We begin with a 76-residue helical minibinder, modelled lying against protein SCAI from an arthropod. The target sequence may represent just one domain of that protein.

Here is the target: MCFFYPTEQLQHNGSLFTLFLHSPLTAFCLICNILTVKMHLWERANSYVDRFITEASRLFTSKVKPDVSYIQFFGDDFLRLLLLRYVFCHVVLRHHRAFVGEQYLPRCQPPLPLASFLDEISLKKYVRELAKHLDVLSHFENFE

And here is the starting design: SAIEKAVEILKTEFGPSYDSIAKELEKAIKEGDSKEVLLIILNFILAHPDRFAEIKKSDPDLYKDFIDSLKDIYNQ

The two are predicted to dock like this:
Amino acid sequence: MCFFYPTEQLQHNGSLFTLFLHSPLTAFCLICNILTVKMHLWERANSYVDRFITEASRLFTSKVKPDVSYIQFFGDDFLRLLLLRYVFCHVVLRHHRAFVGEQYLPRCQPPLPLASFLDEISLKKYVRELAKHLDVLSHFENFE
Amino acid sequence: SAIEKAVEILKTEFGPSYDSIAKELEKAIKEGDSKEVLLIILNFILAHPDRFAEIKKSDPDLYKDFIDSLKDIYNQ
Repeated sequence: MCFFYPTEQLQHNGSLFTLFLHSPLTAFCLICNILTVKMHLWERANSYVDRFITEASRLFTSKVKPDVSYIQFFGDDFLRLLLLRYVFCHVVLRHHRAFVGEQYLPRCQPPLPLASFLDEISLKKYVRELAKHLDVLSHFENFE
Repeated sequence: SAIEKAVEILKTEFGPSYDSIAKELEKAIKEGDSKEVLLIILNFILAHPDRFAEIKKSDPDLYKDFIDSLKDIYNQ
């Protein structure tokens, strides 16, 4: 689901996409060159990630008519979490200045709808608030 | 192991369709890249939704064993 990356930080430890699936806030900090985060800032940042996941789950069940393959993913708590973290990765990279172009975006088959889901203003809002909280808003663009 | 269990289930339940990922998956296993193993398997089950849904419906215990093996791979 994840393609070629511009940075080759730890190739033997997996891809950037895999890091987003395992530790989404850690992956976010990595692409924003954040080396250290105070504990209370970390905890608040995680709350924005959690709010994103919750909102993505709500939109998926209320607005998206997903392909049958995604229905199966959503029916299992573990597979659902991985799918929602994929969505987080996609929205984050789509708006990060260093990841210009479709070759950097994680892909899924069948594709999730862009306009009715991946480009939803409420999802972009939580990414924007996370970036603002961690003082990295300048790394991002086109939240409007 | 969790990887061996997941592969056994894939071979048994997806039959010839498994051949499409066998070489790539065996390479990732030999290299010890458990995250790549997980990604290959996830992409495969997304590509075979009808069979995956049928397994869940007809053999829920096997389905649970498969999901548990994926969770174990994820935590490596």

Every structure we discuss is computed, and each effect on binding is judged by how a model scores the interface, with nothing measured in the lab.

The binder's third helix makes most of the contacts. Its Lys35 and Leu39 rest on target Thr18 and Phe17, while its Leu42, Ile45 and Leu46 gather around target Phe73. Further along, binder Pro49 lies by target Ser69, and binder Phe52 by target Gln72 and Leu79. From the fourth helix, Ile67 and Lys71 cover target Asp76, Phe78 and Leu79, and binder Tyr74 sits among target His22, Phe78 and Leu82.

## Variant 1: position 67

With Ile67→Val, the design ranks level with the start. Isoleucine rests against target Asp76 and Leu79, and valine, one carbon smaller, only grazes them. The binder shifts, and its Asn43 finds a hydrogen bond to target Tyr86, so gains elsewhere may offset the loss. We keep the starting design.

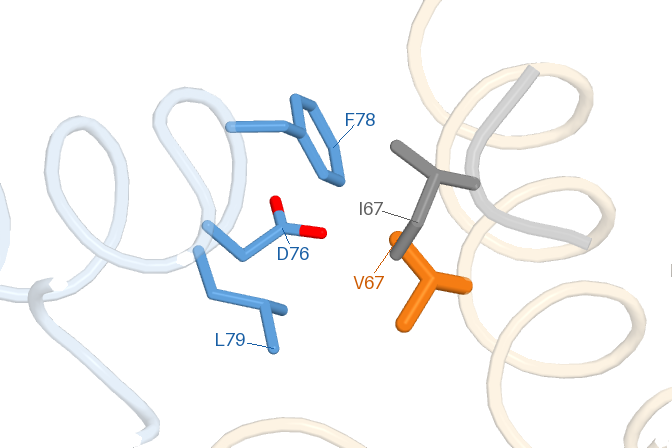
Ile67→Val beside target Asp76, Phe78 and Leu79, with the old side chain gray, the new one orange and target residues blue. These views use one predicted model apiece and draw its polar contacts as dashes; the text follows the consensus of the predictions, so the two can differ.

## Variant 2: position 42

Leu42→Arg comes out far behind in the prediction. Leucine lies against target Phe73 and Leu82, but with arginine the model cannot place the binder reliably. Burying a charge on this greasy surface is probably too costly, and we drop the swap.

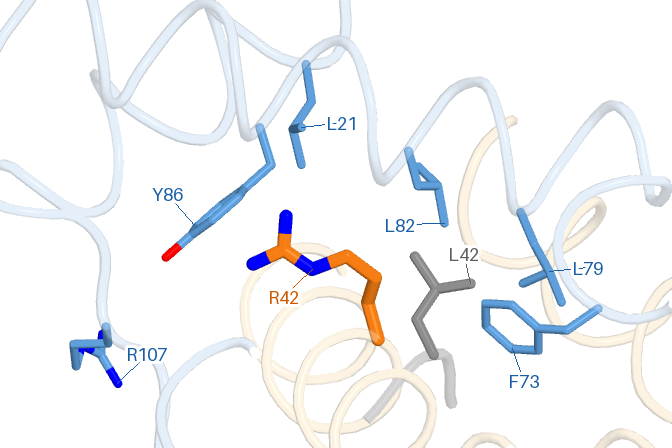
Leu42→Arg among target Leu21, Phe73, Leu82 and Tyr86.

## Variant 3: position 42

Leu42→Phe ranks far higher and becomes the best design so far. Where leucine meets target Phe73 and Leu82, the ring meets target Leu82 and Leu83. The binder resettles, and its Leu46 gains a backbone hydrogen bond to target Tyr70 and contact with target Cys108. The larger nonpolar side chain seems to seat the helix better in this setting.

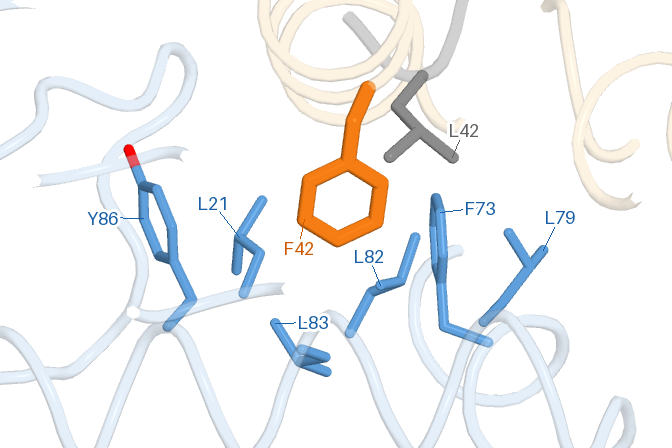
Leu42→Phe among target Phe73, Leu82, Leu83 and Tyr86.

## Variant 4: positions 46, 49, 67 and 71

Leu46→Asn/Pro49→Gln/Ile67→Leu/Lys71→Ser underperforms badly in silico and is dropped. Beforehand, binder Leu46 and Pro49 flank target Tyr70, while binder Ile67 and Lys71 cover target Leu79 and Phe78. Afterwards, no dependable arrangement emerges. Polar amides may suit the aromatic patch poorly, but we cannot blame any one swap.

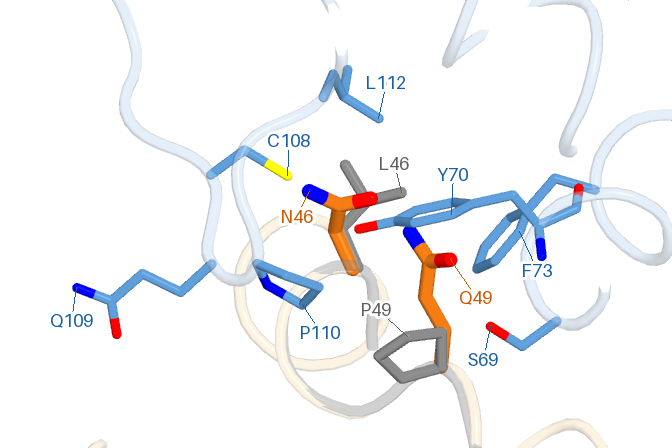
Leu46→Asn/Pro49→Gln, laid onto the earlier design's pose, near target Ser69, Tyr70, Phe73 and Cys108.

## Variant 5: position 47

Ala47→Arg ranks lower, so alanine stays. Alanine sits snugly against target Gln109, their backbones joined by a hydrogen bond, whereas arginine hardly reaches that residue. A small side chain probably lets the helix approach this target loop.

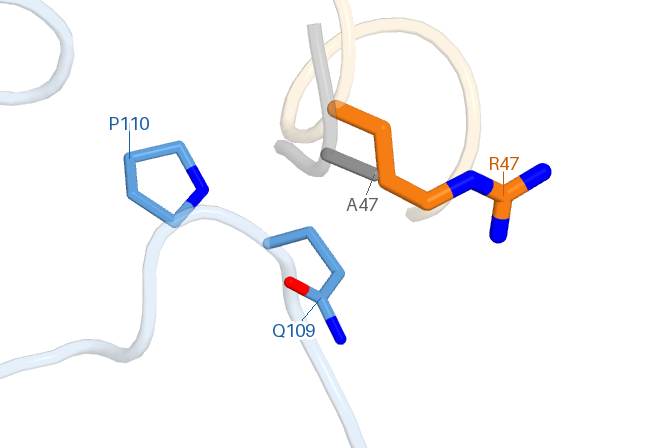
Ala47→Arg next to target Gln109 and Pro110.

## Variant 6: position 74

Tyr74→Met is much less likely to bind, by the model. Methionine still contacts target His22, Phe78 and Leu82, and even adds a backbone hydrogen bond with that histidine. But tyrosine's hydrogen bond to target Arg85 disappears, as do the third helix's bonds to target Tyr70 and Gln72. Nonpolar bulk alone appears insufficient, and we keep tyrosine.

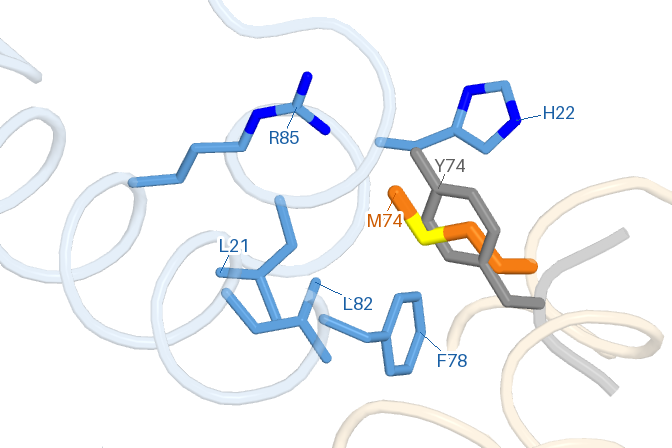
Tyr74→Met among target His22, Phe78, Leu82 and Arg85.

## Variant 7: position 43

Asn43→Glu comes out ahead in the prediction and is carried forward alongside binder Phe42. Both side chains hydrogen-bond to target Tyr86, but the longer glutamate also lies against it. Binder Phe42 and Leu46 now reach that tyrosine too, which suggests the benefit is closer packing around its ring.

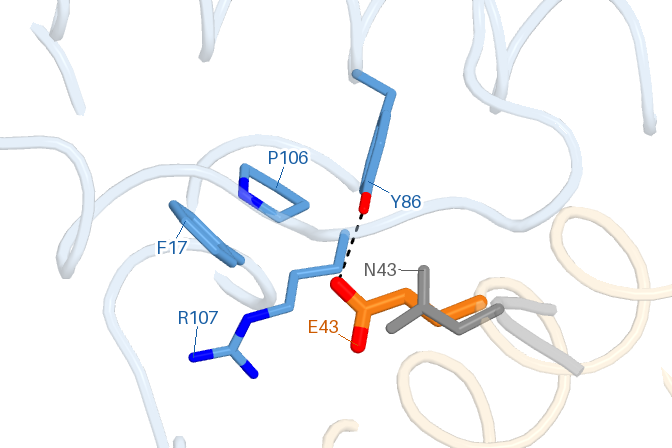
Asn43→Glu near target Phe17, Tyr86, Pro106 and Arg107.

## Variant 8: positions 39, 42, 46 and 67

By the score, Leu39→Ile/Phe42→Tyr/Leu46→Asp/Ile67→Pro is far inferior. The original residues cover much of the target's nonpolar face, including Phe17, Phe73 and Leu79, and the variant has no trustworthy placement. A buried aspartate, a buried hydroxyl or a proline disturbing the helix could each contribute. We keep none of them.

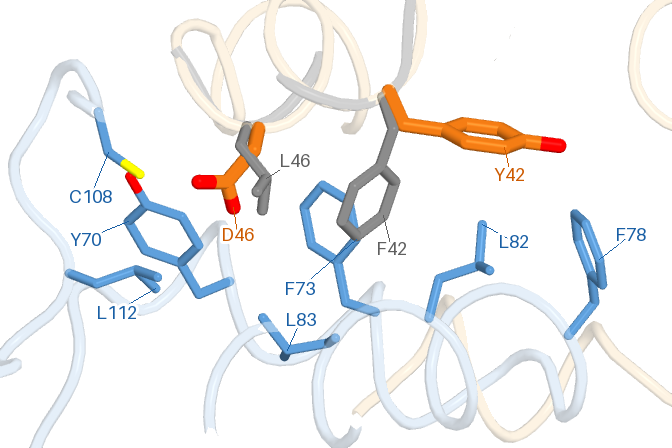
Phe42→Tyr/Leu46→Asp, laid onto the earlier design's pose, near target Tyr70, Phe73, Leu82 and Leu83.

## Variant 9: position 38

Leu38→Arg ranks far lower and is discarded. Leucine only brushes target His22, and arginine does little more. Yet the binder moves: its Lys35 leaves target Thr18 and His22, and its Phe42 leaves target Phe73. A residue with little direct contact can apparently still influence how the helix sits.

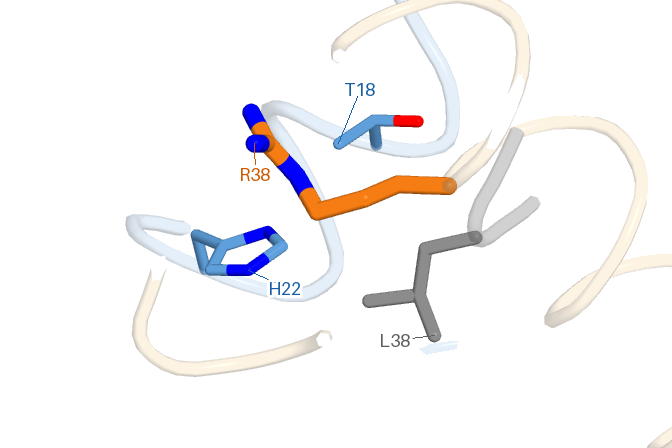
Leu38→Arg beside target Thr18 and His22.

## Variant 10: position 33

Asp33→Glu leaves the prediction essentially unchanged. Neither acid makes lasting contact with the target from this binder loop, so the extra carbon presumably has nothing to act on. Aspartate stays.

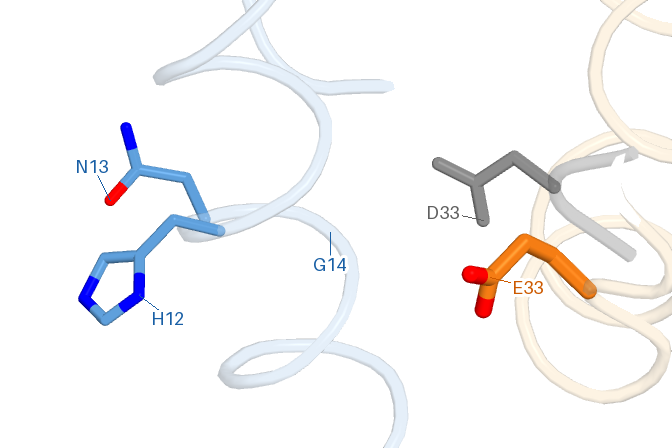
Asp33→Glu with target His12, Asn13 and Gly14.

## Variant 11: position 45

Ile45→Met roughly ties with the best design so far. Methionine keeps isoleucine's contact with target Phe73 and extends to target Leu79. New polar contacts form elsewhere, but binder Phe52 loses its hold on both those residues and on target Gln72. It looks like an even trade, and we retain isoleucine.

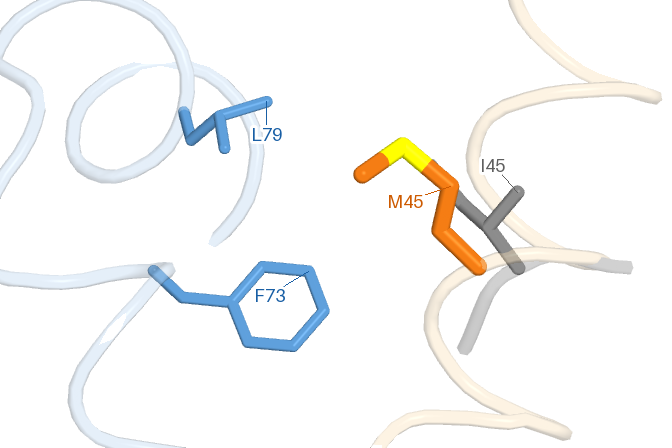
Ile45→Met against target Phe73 and Leu79.

## Variant 12: position 49

Pro49→Val outperforms the best design so far in silico, and we carry it forward. Valine preserves the contacts with target Ser69, Tyr70 and Pro110 and adds target Phe73. Binder residues 46 and 49 give up backbone hydrogen bonds to target Tyr70 and Gln72, and pair with the backbone of target Gln109 instead. Unlike proline, valine has a backbone NH, which may help this stretch rearrange.

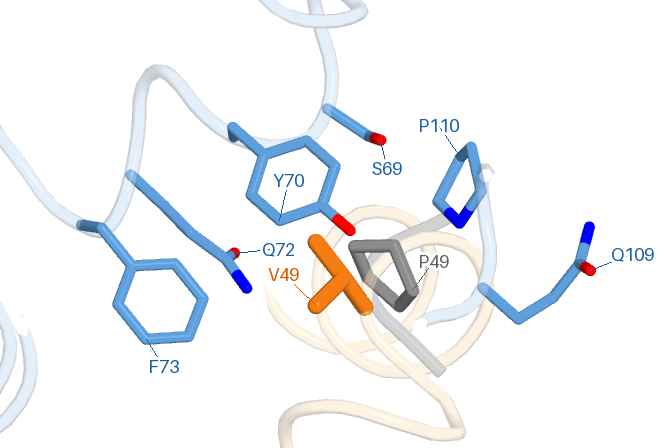
Pro49→Val among target Ser69, Tyr70, Phe73, Gln109 and Pro110.

## Variant 13: positions 36, 48, 52 and 53

Glu36→Lys/His48→Tyr/Phe52→Pro/Ala53→Gly comes out behind in the prediction and is set aside. Of these binder residues, only Ala53 has a firm contact, with target Ser69, and glycine loses it. Binder Glu43 also loses its hydrogen bond to target Tyr86. Proline and glycine may loosen the helix, though their effects are not isolated.

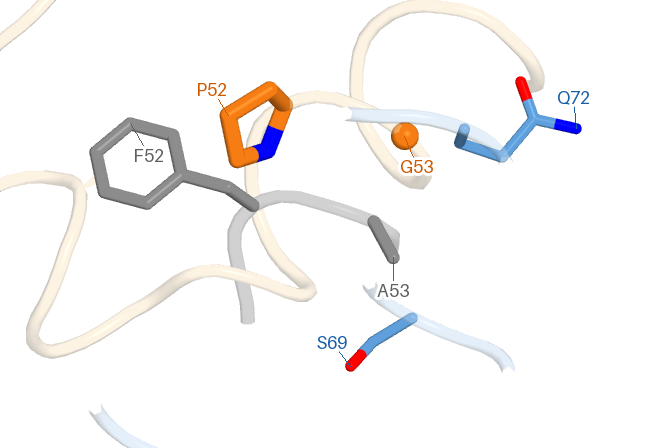
Phe52→Pro/Ala53→Gly near target Ser69 and Gln72.

## Variant 14: position 36

Glu36→Leu is about as likely to bind, by the model, as the best design so far. Glutamate skims target Gly14, Ser15 and Thr18, while leucine settles onto that threonine. This added contact seems to count for little, and the swap is not adopted.

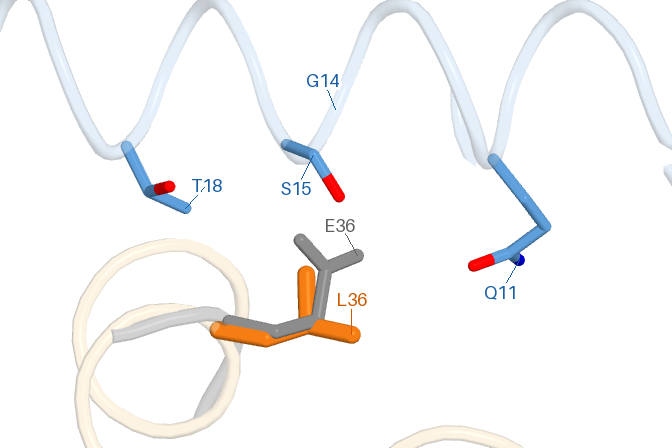
Glu36→Leu beside target Gly14, Ser15 and Thr18.

## Variant 15: positions 20, 36, 42 and 67

Ser20→Glu/Glu36→Leu/Phe42→Leu/Ile67→Val is superior by the score, and we keep all four swaps. In the binder's second helix, Glu20 forms a salt bridge with target Arg107, where serine has no stable contact. Binder Leu36 rests on target Thr18, and binder Val67 stays on target Leu79. Back at position 42, leucine trades target Phe73 and Leu83 for Leu21 while holding target Leu82 and Tyr86.

The salt bridge is a tempting explanation, since the swaps at 36 and 67 are each neutral alone and leucine trails phenylalanine in the earlier setting. Still, we can credit only the combination.

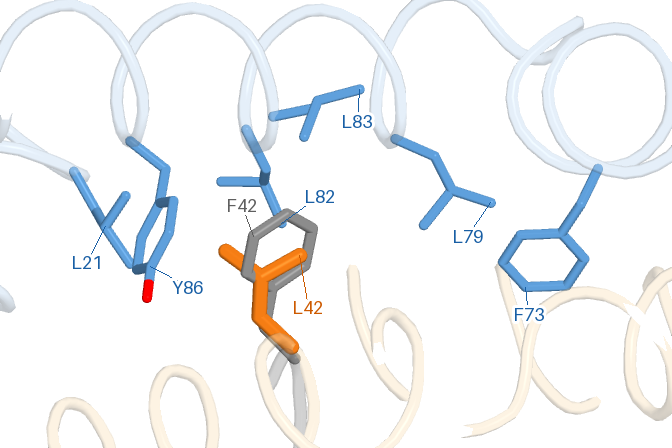
Phe42→Leu among target Leu21, Phe73, Leu82, Leu83 and Tyr86.

## Variant 16: position 74

Tyr74→Gln falls far behind in the prediction, so tyrosine stays. Glutamine holds only target Phe78, giving up target His22 and Leu82 and the hydrogen bond to target Arg85. The binder shifts, and its Glu20 parts from target Arg107. A polar tip without the ring appears to be a poor substitute.

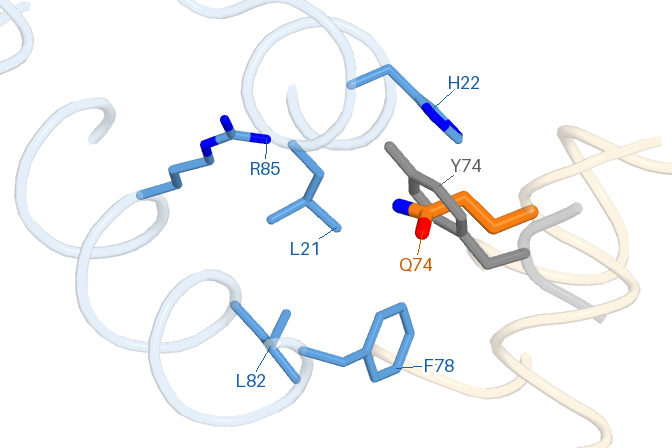
Tyr74→Gln among target His22, Phe78, Leu82 and Arg85.

## What the target wants

The best design overall is variant 15, which ranks far higher than the start and has a confidently predicted interface. It carries Ser20→Glu/Glu36→Leu/Asn43→Glu/Pro49→Val/Ile67→Val, with position 42 back at leucine.

Here is its sequence: SAIEKAVEILKTEFGPSYDEIAKELEKAIKEGDSKLVLLIILEFILAHVDRFAEIKKSDPDLYKDFVDSLKDIYNQ

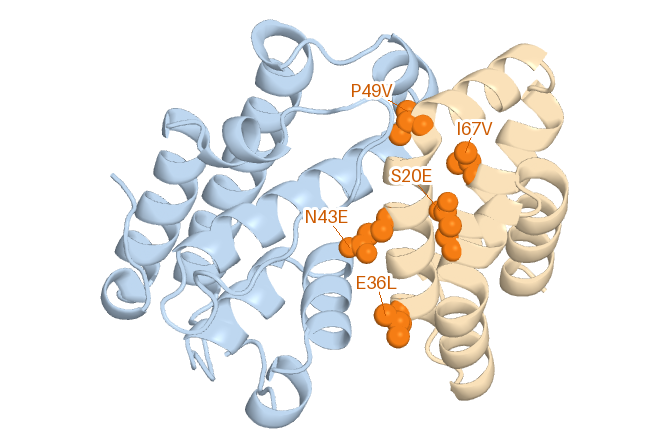
The whole final complex, with the target pale blue, the binder pale orange and side chains that differ from the start as orange spheres.

The predictions favor a nonpolar stripe at binder positions 39, 42, 45, 46 and 49, laid across the target's aromatic residues and leucines. Position 42 takes phenylalanine or leucine, depending on the rest of the design, and position 49 does better with valine than proline. Binder Tyr74 appears to anchor the fourth helix, offering both a ring for packing and a hydroxyl for target Arg85. Beside the stripe, the model prefers glutamate at 43 against target Tyr86, and alanine over arginine at 47 against the target loop. Glutamate at 20, facing target Arg107, is supported only as part of a combination.

Binder positions 33, 36, 45 and 67 tolerate the single swaps tried there. The predictions argue against arginine at 38, 42 or 47, and against trading binder Tyr74 for methionine or glutamine. Less certainly, because those swaps come in groups, they also disfavor polar residues at 46 and new prolines or glycines in the contacting helices.